# Mutating a nanobody against thioredoxin

The target was thioredoxin from an Alphaproteobacteria bacterium.

Target sequence: MKVINDGEFAAEIQNSDVPVLVDFFAEWCSPCRQLTPVLEEVSNELGGKLKVVKMNIDDSPETPTNFGVRGIPTLIMFKNGEAVATHTGAMTKSKLTAWLNEQLD

Starting nanobody sequence: EVQLVESGGGLVQPGGSLRLSCAASGYTFSSLDMGWYRQAPGKGREFVAAIFWDGGTLYADSVKGRFTISRDNSKNTVYLQMNSLRAEDTAVYYCAAAISTTASERYWGQGTQVTVSS

Predicted complex (target, then binder):
Amino acid sequence: MKVINDGEFAAEIQNSDVPVLVDFFAEWCSPCRQLTPVLEEVSNELGGKLKVVKMNIDDSPETPTNFGVRGIPTLIMFKNGEAVATHTGAMTKSKLTAWLNEQLD
Amino acid sequence: EVQLVESGGGLVQPGGSLRLSCAASGYTFSSLDMGWYRQAPGKGREFVAAIFWDGGTLYADSVKGRFTISRDNSKNTVYLQMNSLRAEDTAVYYCAAAISTTASERYWGQGTQVTVSS
């Protein structure tokens, strides 16, 4: 999964033909470390239906602030350049898949 | 909520050692991920080291082999042993905590000054 920074964010959201899921994380975050392998599995299974990117809040603090991200991990889905759904915390694979399907339908 | 108090900062010569402490309260300590950051004048806050609730550790490349993070859950305290100190280690050192079992904001101490000067 691609890690993007504050300078790349707008282009990654606006230039995508599919919804974009942004994972806001940090290196020393136990629930972030739990979420990463689950997110990678689901991303691979969804293929081209969803673009998944990660943002390190320590390296790129502007974007999480602008979207009101206070706790990590936080997932925000973007459609057509707009934030449409937010989830804070780790999820099991089945819960993540269900949540994503609600947003993709 | 989670409160953090750092101590152990001071003035030290290059090559010297200091041990920083951070006492935590307001949450179950054994369920906290703990870390240290530093901020030199005119610079952004920089990650130094972290110790997870289960004892796993993570270090910035600039401090590997010189700094050791540890925790004592019976004392609700995290430590940073700093050896082979250099002038570039001069900074205010901040203790940080996050809840390990759920999404968490970062909690910060007020900082302790470390000055490495000949």

All structures and binding changes described here were computed predictions, not measurements.

## 1. F52I+L58Y+T102Y

Swapped into the starting nanobody, F52I+L58Y+T102Y impaired predicted binding and was dropped. In the binder's CDR2 loop, F52 had rested against target W28 and R33, and L58 against target E27, while T102 in CDR3 had grazed target P31 and I72. The variant could not be placed reliably, so its contacts offered no explanation.

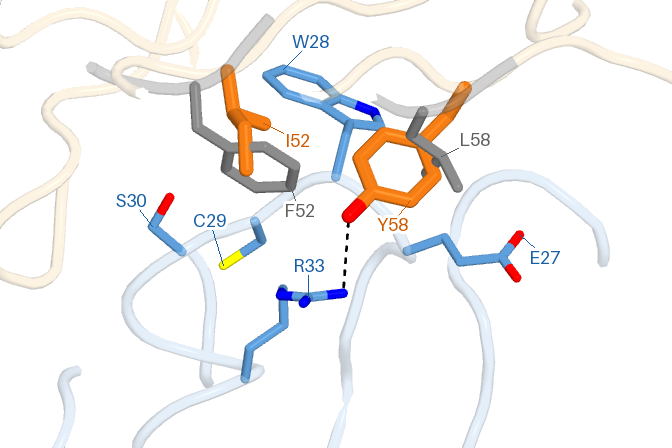
F52I+L58Y near target E27, W28 and R33, with old side chains gray, new ones orange and target residues blue. Each close-up shows one of several predicted models, with close polar atoms joined by dashes; the text counts only contacts that most of the models share.

## 2. A98L+T102Y+R106I

The A98L+T102Y+R106I variant was expected to bind more tightly than the start, and became the current lead. In CDR3, A98 had only brushed target W28, whereas leucine packed against target W28, C29 and I72. Binder position 106 traded contact with target W28 and a salt bridge to target D58 for packing on target I72 and a backbone hydrogen bond with target R70. The binder's framework residue F47 now met target D58, while Y102 stayed peripheral. Better burial of nonpolar surface probably helped, though no mutation was tested alone.

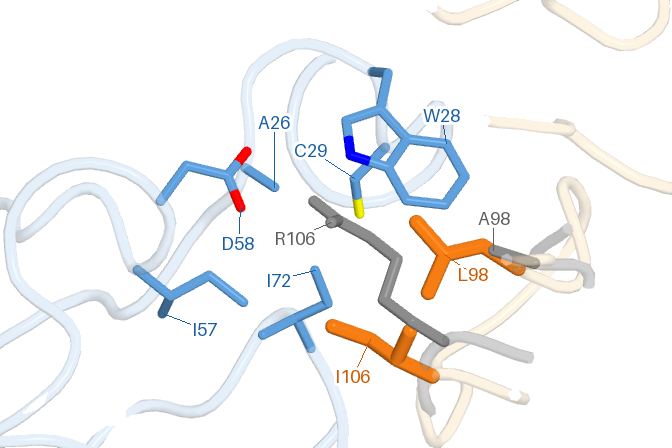
A98L+R106I near target W28, C29, D58 and I72.

## 3. S100H+A103I

With S100H+A103I in place, the target was predicted to be engaged far worse than by the current lead. Both small CDR3 residues had skimmed the target, S100 at the helix carrying S30, P31 and Q34, and A103 around I72, P73 and G89. No dependable complex emerged. Larger side chains may have lacked room at either site.

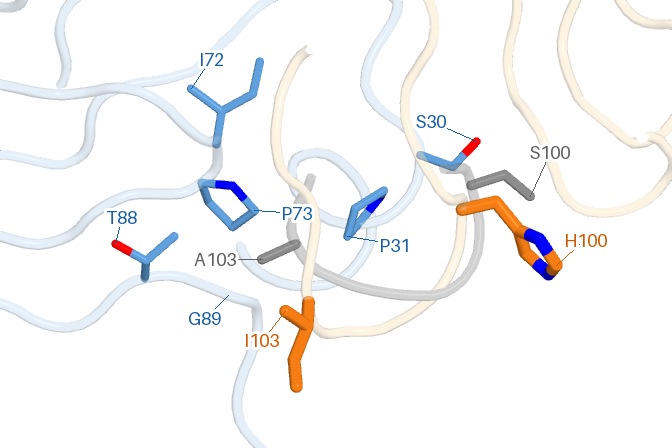
S100H+A103I near target S30, P31, I72, P73 and G89.

## 4. D33M+A97M

Introduced into the current lead, D33M+A97M severely impaired modelled binding. Binder D33, in CDR1, had packed against target W28 and hydrogen-bonded to both the backbone and side chain of target S30. Methionine is a poor substitute for such a polar group, and it also added bulk at CDR3 position 97, close to target W28. Either could have mattered, but the variant's placement was uncertain.

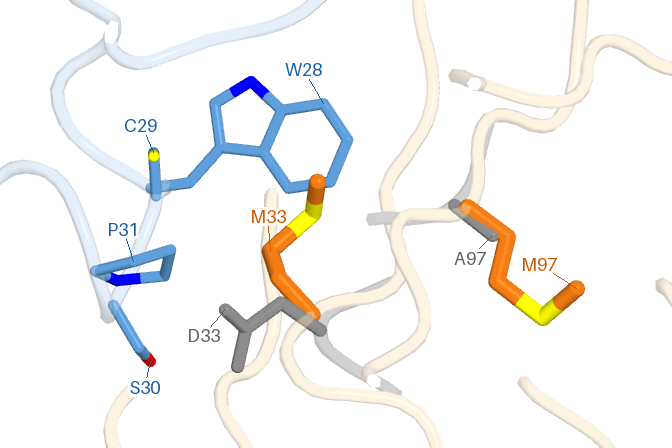
D33M+A97M laid onto the earlier design's pose, near target W28, C29, S30 and P31.

## 5. W53V+I99M+E105Y

The W53V+I99M+E105Y variant was expected to bind much more weakly than the current lead. In CDR3, Y105 lay against target R70 but could not keep glutamate's salt bridge, and position 99 still only grazed target P31. In CDR2, V53 lost tryptophan's light touch on target S30, and binder D33 lost its hydrogen bond to that serine's backbone. The polar losses plausibly outweighed the new packing.

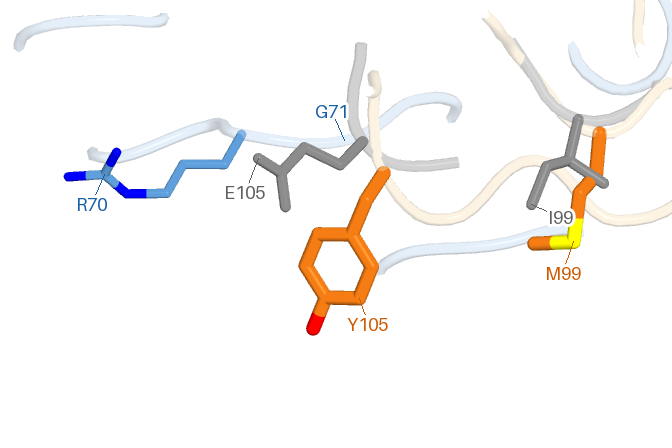
I99M+E105Y, with target R70 and G71.

## 6. D33R+S104Y

With D33R+S104Y, predicted engagement fell far below that of the current lead, and no reliable pose remained. Arginine put a long, positive hydrogen-bond donor where binder D33 had offered a short acceptor to target S30. In CDR3, S104 had bonded backbone to backbone with target I72. Tyrosine has the same backbone groups, but its ring may have obstructed that close approach.

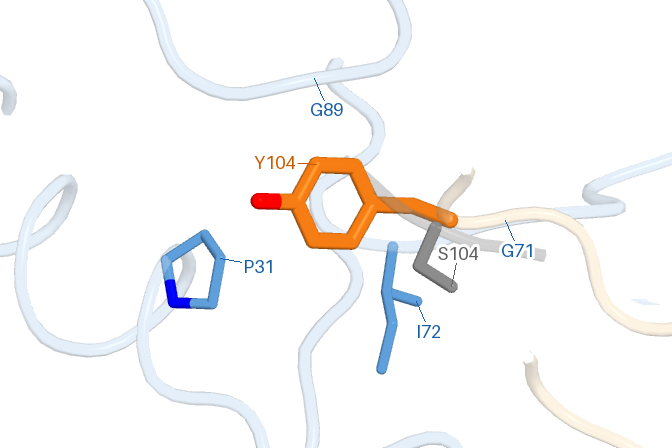
S104Y near target P31, G71, I72 and G89.

## 7. F52I+L58Y

Swapped into the current lead, F52I+L58Y boosted predicted binding and was carried forward. Binder I52 kept contact with target W28 but released target R33. Binder Y58 preserved leucine's packing against target E27 and W28 and added a hydrogen bond to target R33, which leucine's side chain cannot make.

The variant in step 1 had also carried this pair and Y102, differing only in its lack of A98L+R106I. The value of the CDR2 mutations therefore appeared to depend on CDR3.

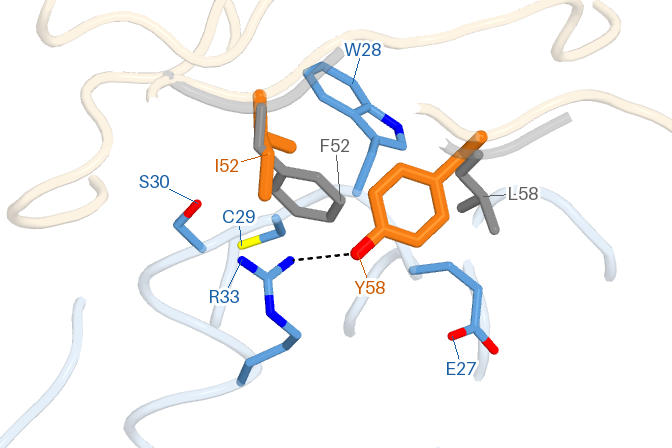
F52I+L58Y near target E27, W28 and R33.

## 8. L98I+S104I

The L98I+S104I variant was expected to bind more weakly than the current lead. Binder I98 still met target W28 and C29, but exchanged target I72 for P31. Binder position 104 only skimmed target G71, I72 and T88, both in this lead and after mutation. Isoleucine branches nearer the backbone than leucine, a shape perhaps less suited to position 98.

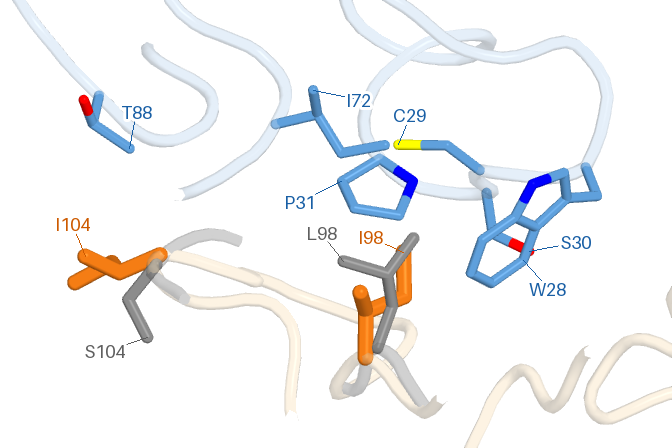
L98I+S104I near target W28, C29, P31, I72 and T88.

## 9. G35R+E105D

With G35R+E105D in place, modelled engagement was far poorer than with the current lead. Binder G35, in CDR1, had sat just within reach of target W28, where arginine might not fit. E105D kept the charge that paired with target R70 but shortened its reach. Without a trustworthy structure, neither explanation could be confirmed.

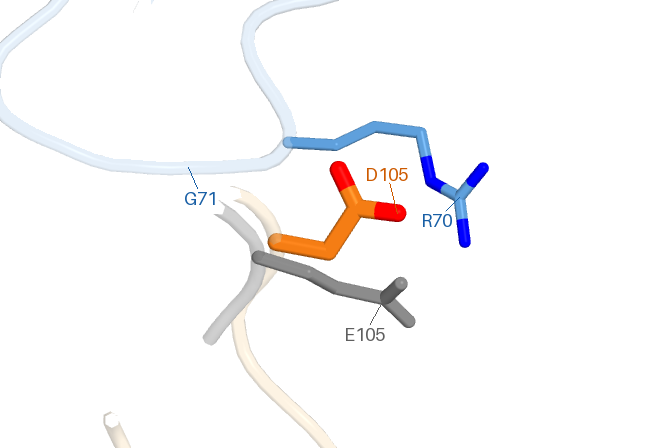
E105D near target R70 and G71.

## 10. W53T+L98V

Added to the current lead, W53T+L98V sharply reduced predicted binding. Binder V98 retained target W28 and I72 but traded target C29 for P31. Binder T53 grazed target S30 as tryptophan had, and binder I106 gained contact with target G71. These modest shifts did not explain so large a loss, although an early-branching residue at position 98 again accompanied a decline.

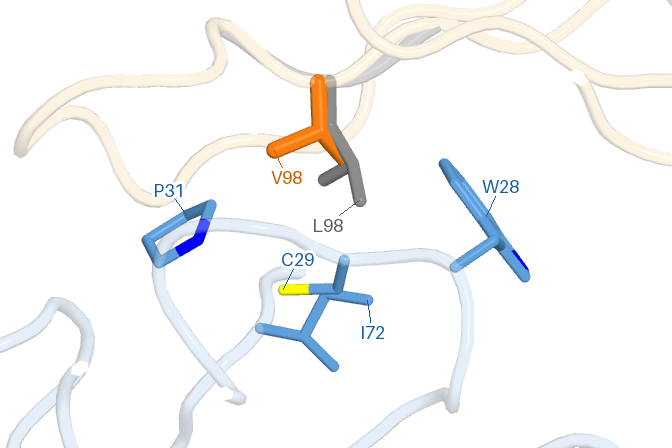
L98V near target W28, C29, P31 and I72.

## 11. A103V+I106Q

The A103V+I106Q variant was expected to bind far more weakly than the current lead, and its position on the target was unresolved. Binder A103 had by now settled against target P73 and G89, possibly leaving little space for valine. Glutamine at binder position 106 could in principle keep the backbone bond to target R70, but offered a polar amide where isoleucine had covered the nonpolar target I72.

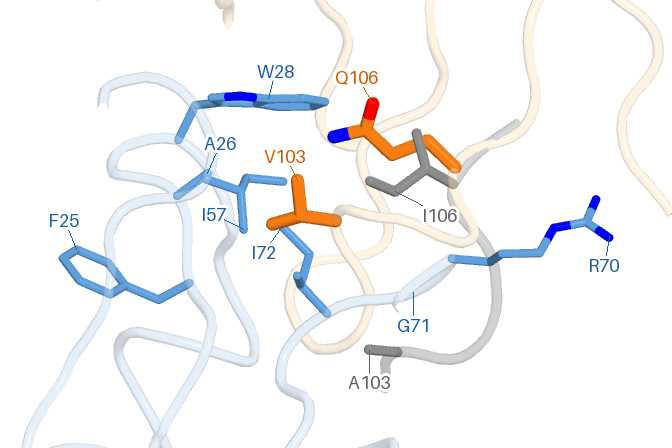
A103V+I106Q laid onto the earlier design's pose, with target W28, I57, R70, G71 and I72.

## 12. Y58A+A103L

With Y58A+A103L, the nanobody was predicted to engage the target much less well than the current lead did. Y58A removed the ring that had lain against target E27 and W28, along with the hydroxyl suited to bonding target R33. A103L enlarged the residue facing target P73 and G89. Lost contacts and crowding were both plausible, but no credible pose distinguished them.

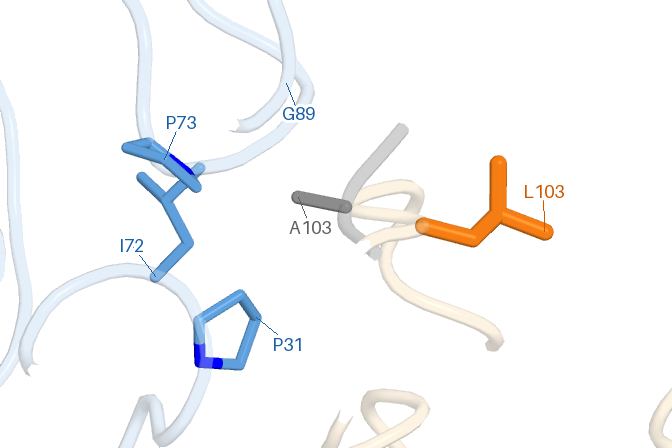
A103L near target P31, I72, P73 and G89.

## 13. I52F+L98A

Placed in the current lead, I52F+L98A greatly impaired computed binding and left the complex uncertain. Alanine probably could not span target W28, C29 and I72 as binder L98 had, and phenylalanine added bulk where binder I52 had met target W28. Both mutations restored starting residues, which suggested that what one sequence accommodates need not suit another.

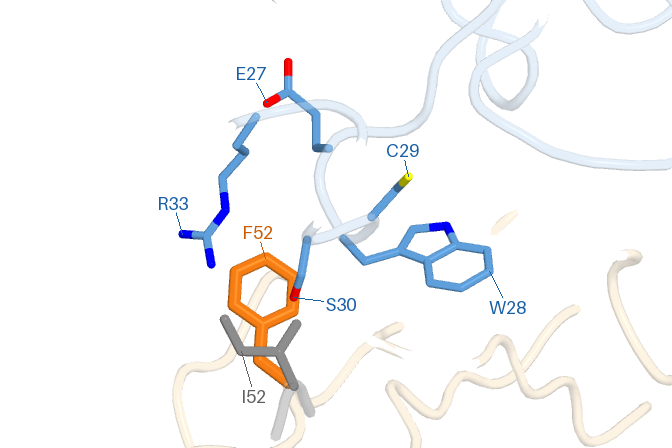
I52F near target E27, W28 and R33.

## 14. A96V+S100I

The A96V+S100I variant was expected to bind more tightly than the current lead, and replaced it. In CDR3, I100 packed against target S30 and P31, which serine had merely brushed, and L98 also gained target P31. Binder V96, despite its size, touched target W28 less than alanine had. The contacts pointed to better nonpolar coverage of the target helix, though the mutations were not tested separately.

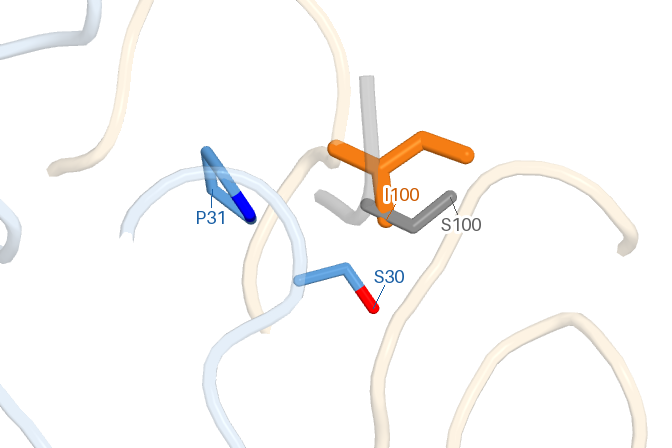
S100I near target S30 and P31.

## 15. D33P+E105Y

With D33P+E105Y in place, predicted engagement was far worse than with the current lead. Binder P33 still lay against target W28 but made no hydrogen bonds to target S30. Elsewhere, binder Y37 lost its hydrogen bond to target W28, binder Y58 its bond to target R33, and binder L98 its packing on target I72. Binder E105 no longer formed a salt bridge in this lead and, like its replacement, only grazed target R70 and G71. That made D33P the likelier cause.

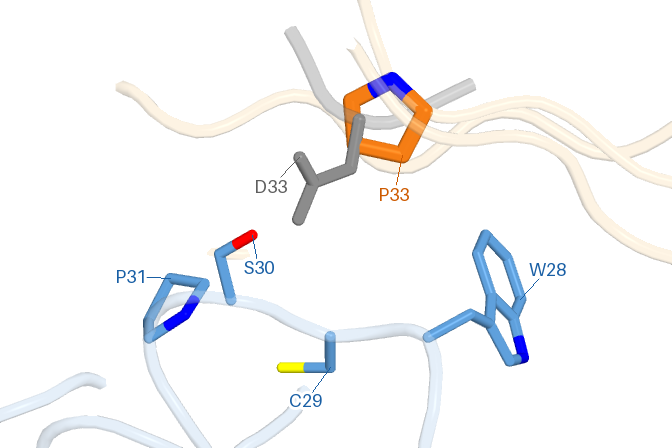
D33P near target W28, C29, S30 and P31.

## 16. Y58W+I100L

Swapped into the current lead, Y58W+I100L weakened predicted binding. Binder W58 still covered target E27 and W28 but lacked the hydrogen bond to target R33. Binder L100 only brushed target S30 and P31, and binder I52 lost its packing against target W28. Shape and the placement of polar groups seemed to matter even in these conservative exchanges.

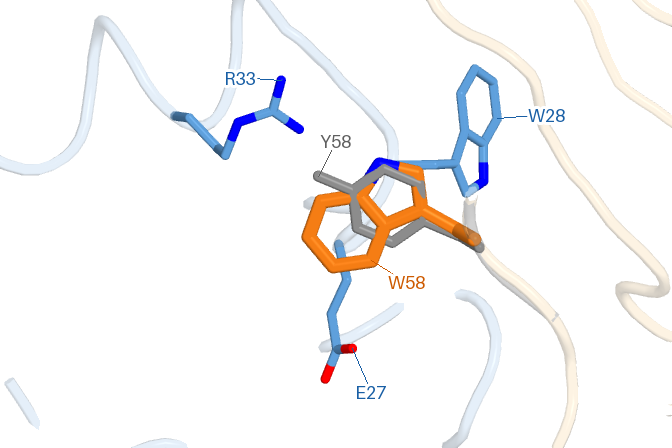
Y58W near target E27, W28 and R33.

## 17. S31R+Y58L+I100T

The S31R+Y58L+I100T variant was expected to bind less tightly than the current lead. Binder position 31, in CDR1, made no consistent contact before or after. Binder L58 kept target E27 but lost target W28 and the bond to target R33, while the smaller, more polar T100 kept target S30 but lost P31. Binder V96 gained packing against target W28, apparently too little to compensate.

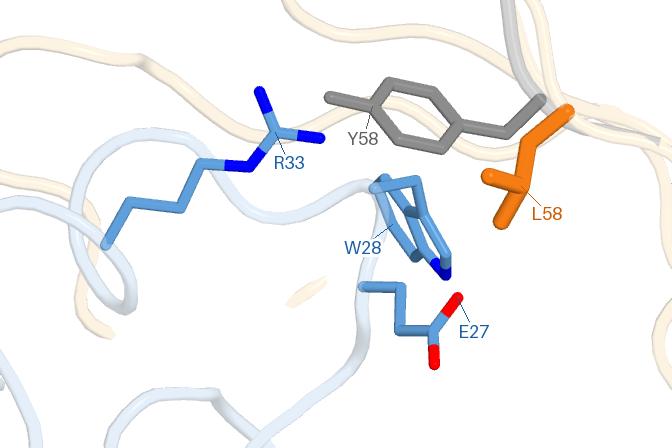
Y58L near target E27, W28 and R33.

## The final design and what the target favors

The best design came from step 14. It carried F52I+L58Y+A96V+A98L+S100I+T102Y+R106I and was predicted to bind far better than the start, with a confidently modelled interface.

Final nanobody sequence: EVQLVESGGGLVQPGGSLRLSCAASGYTFSSLDMGWYRQAPGKGREFVAAIIWDGGTYYADSVKGRFTISRDNSKNTVYLQMNSLRAEDTAVYYCVALIITYASEIYWGQGTQVTVSS

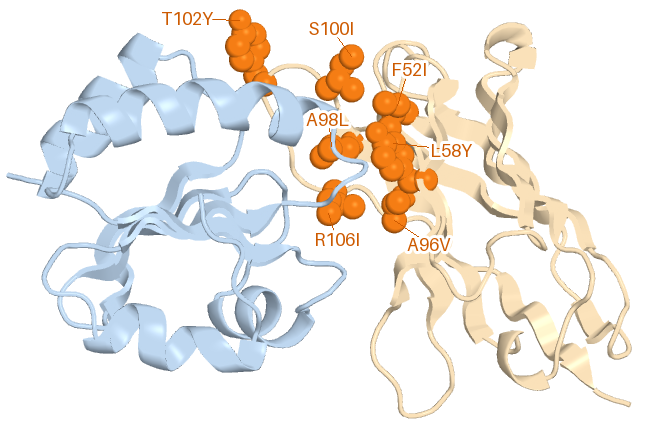
The final complex, with the target pale blue, the binder pale orange and side chains that differ from the start as orange spheres.

The predictions favored surrounding target W28 with mostly nonpolar and aromatic side chains: binder Y37, F47, A50, I52, Y58 and L98. They also favored well-placed polar groups around that cluster, with binder D33 bonding to target S30, binder Y37 to target W28 and D58, and binder Y58 to target R33.

In CDR3, the preferred design had leucine at 98 spanning target W28, C29, P31 and I72, isoleucine at 100 covering target S30 and P31, and isoleucine at 106 against target I72. Binder S104 and I106 added backbone hydrogen bonds to target I72 and R70, respectively.

The predictions disfavored variants that replaced binder D33, Y58, L98, I100 or E105, or enlarged binder G35, A97, A103 or S104. Because mutations always came in groups, these cautions remained inferences. Overall, the favored binder added closely fitting nonpolar contact while preserving its hydrogen bonds and staying small where it approached target P73 and G89.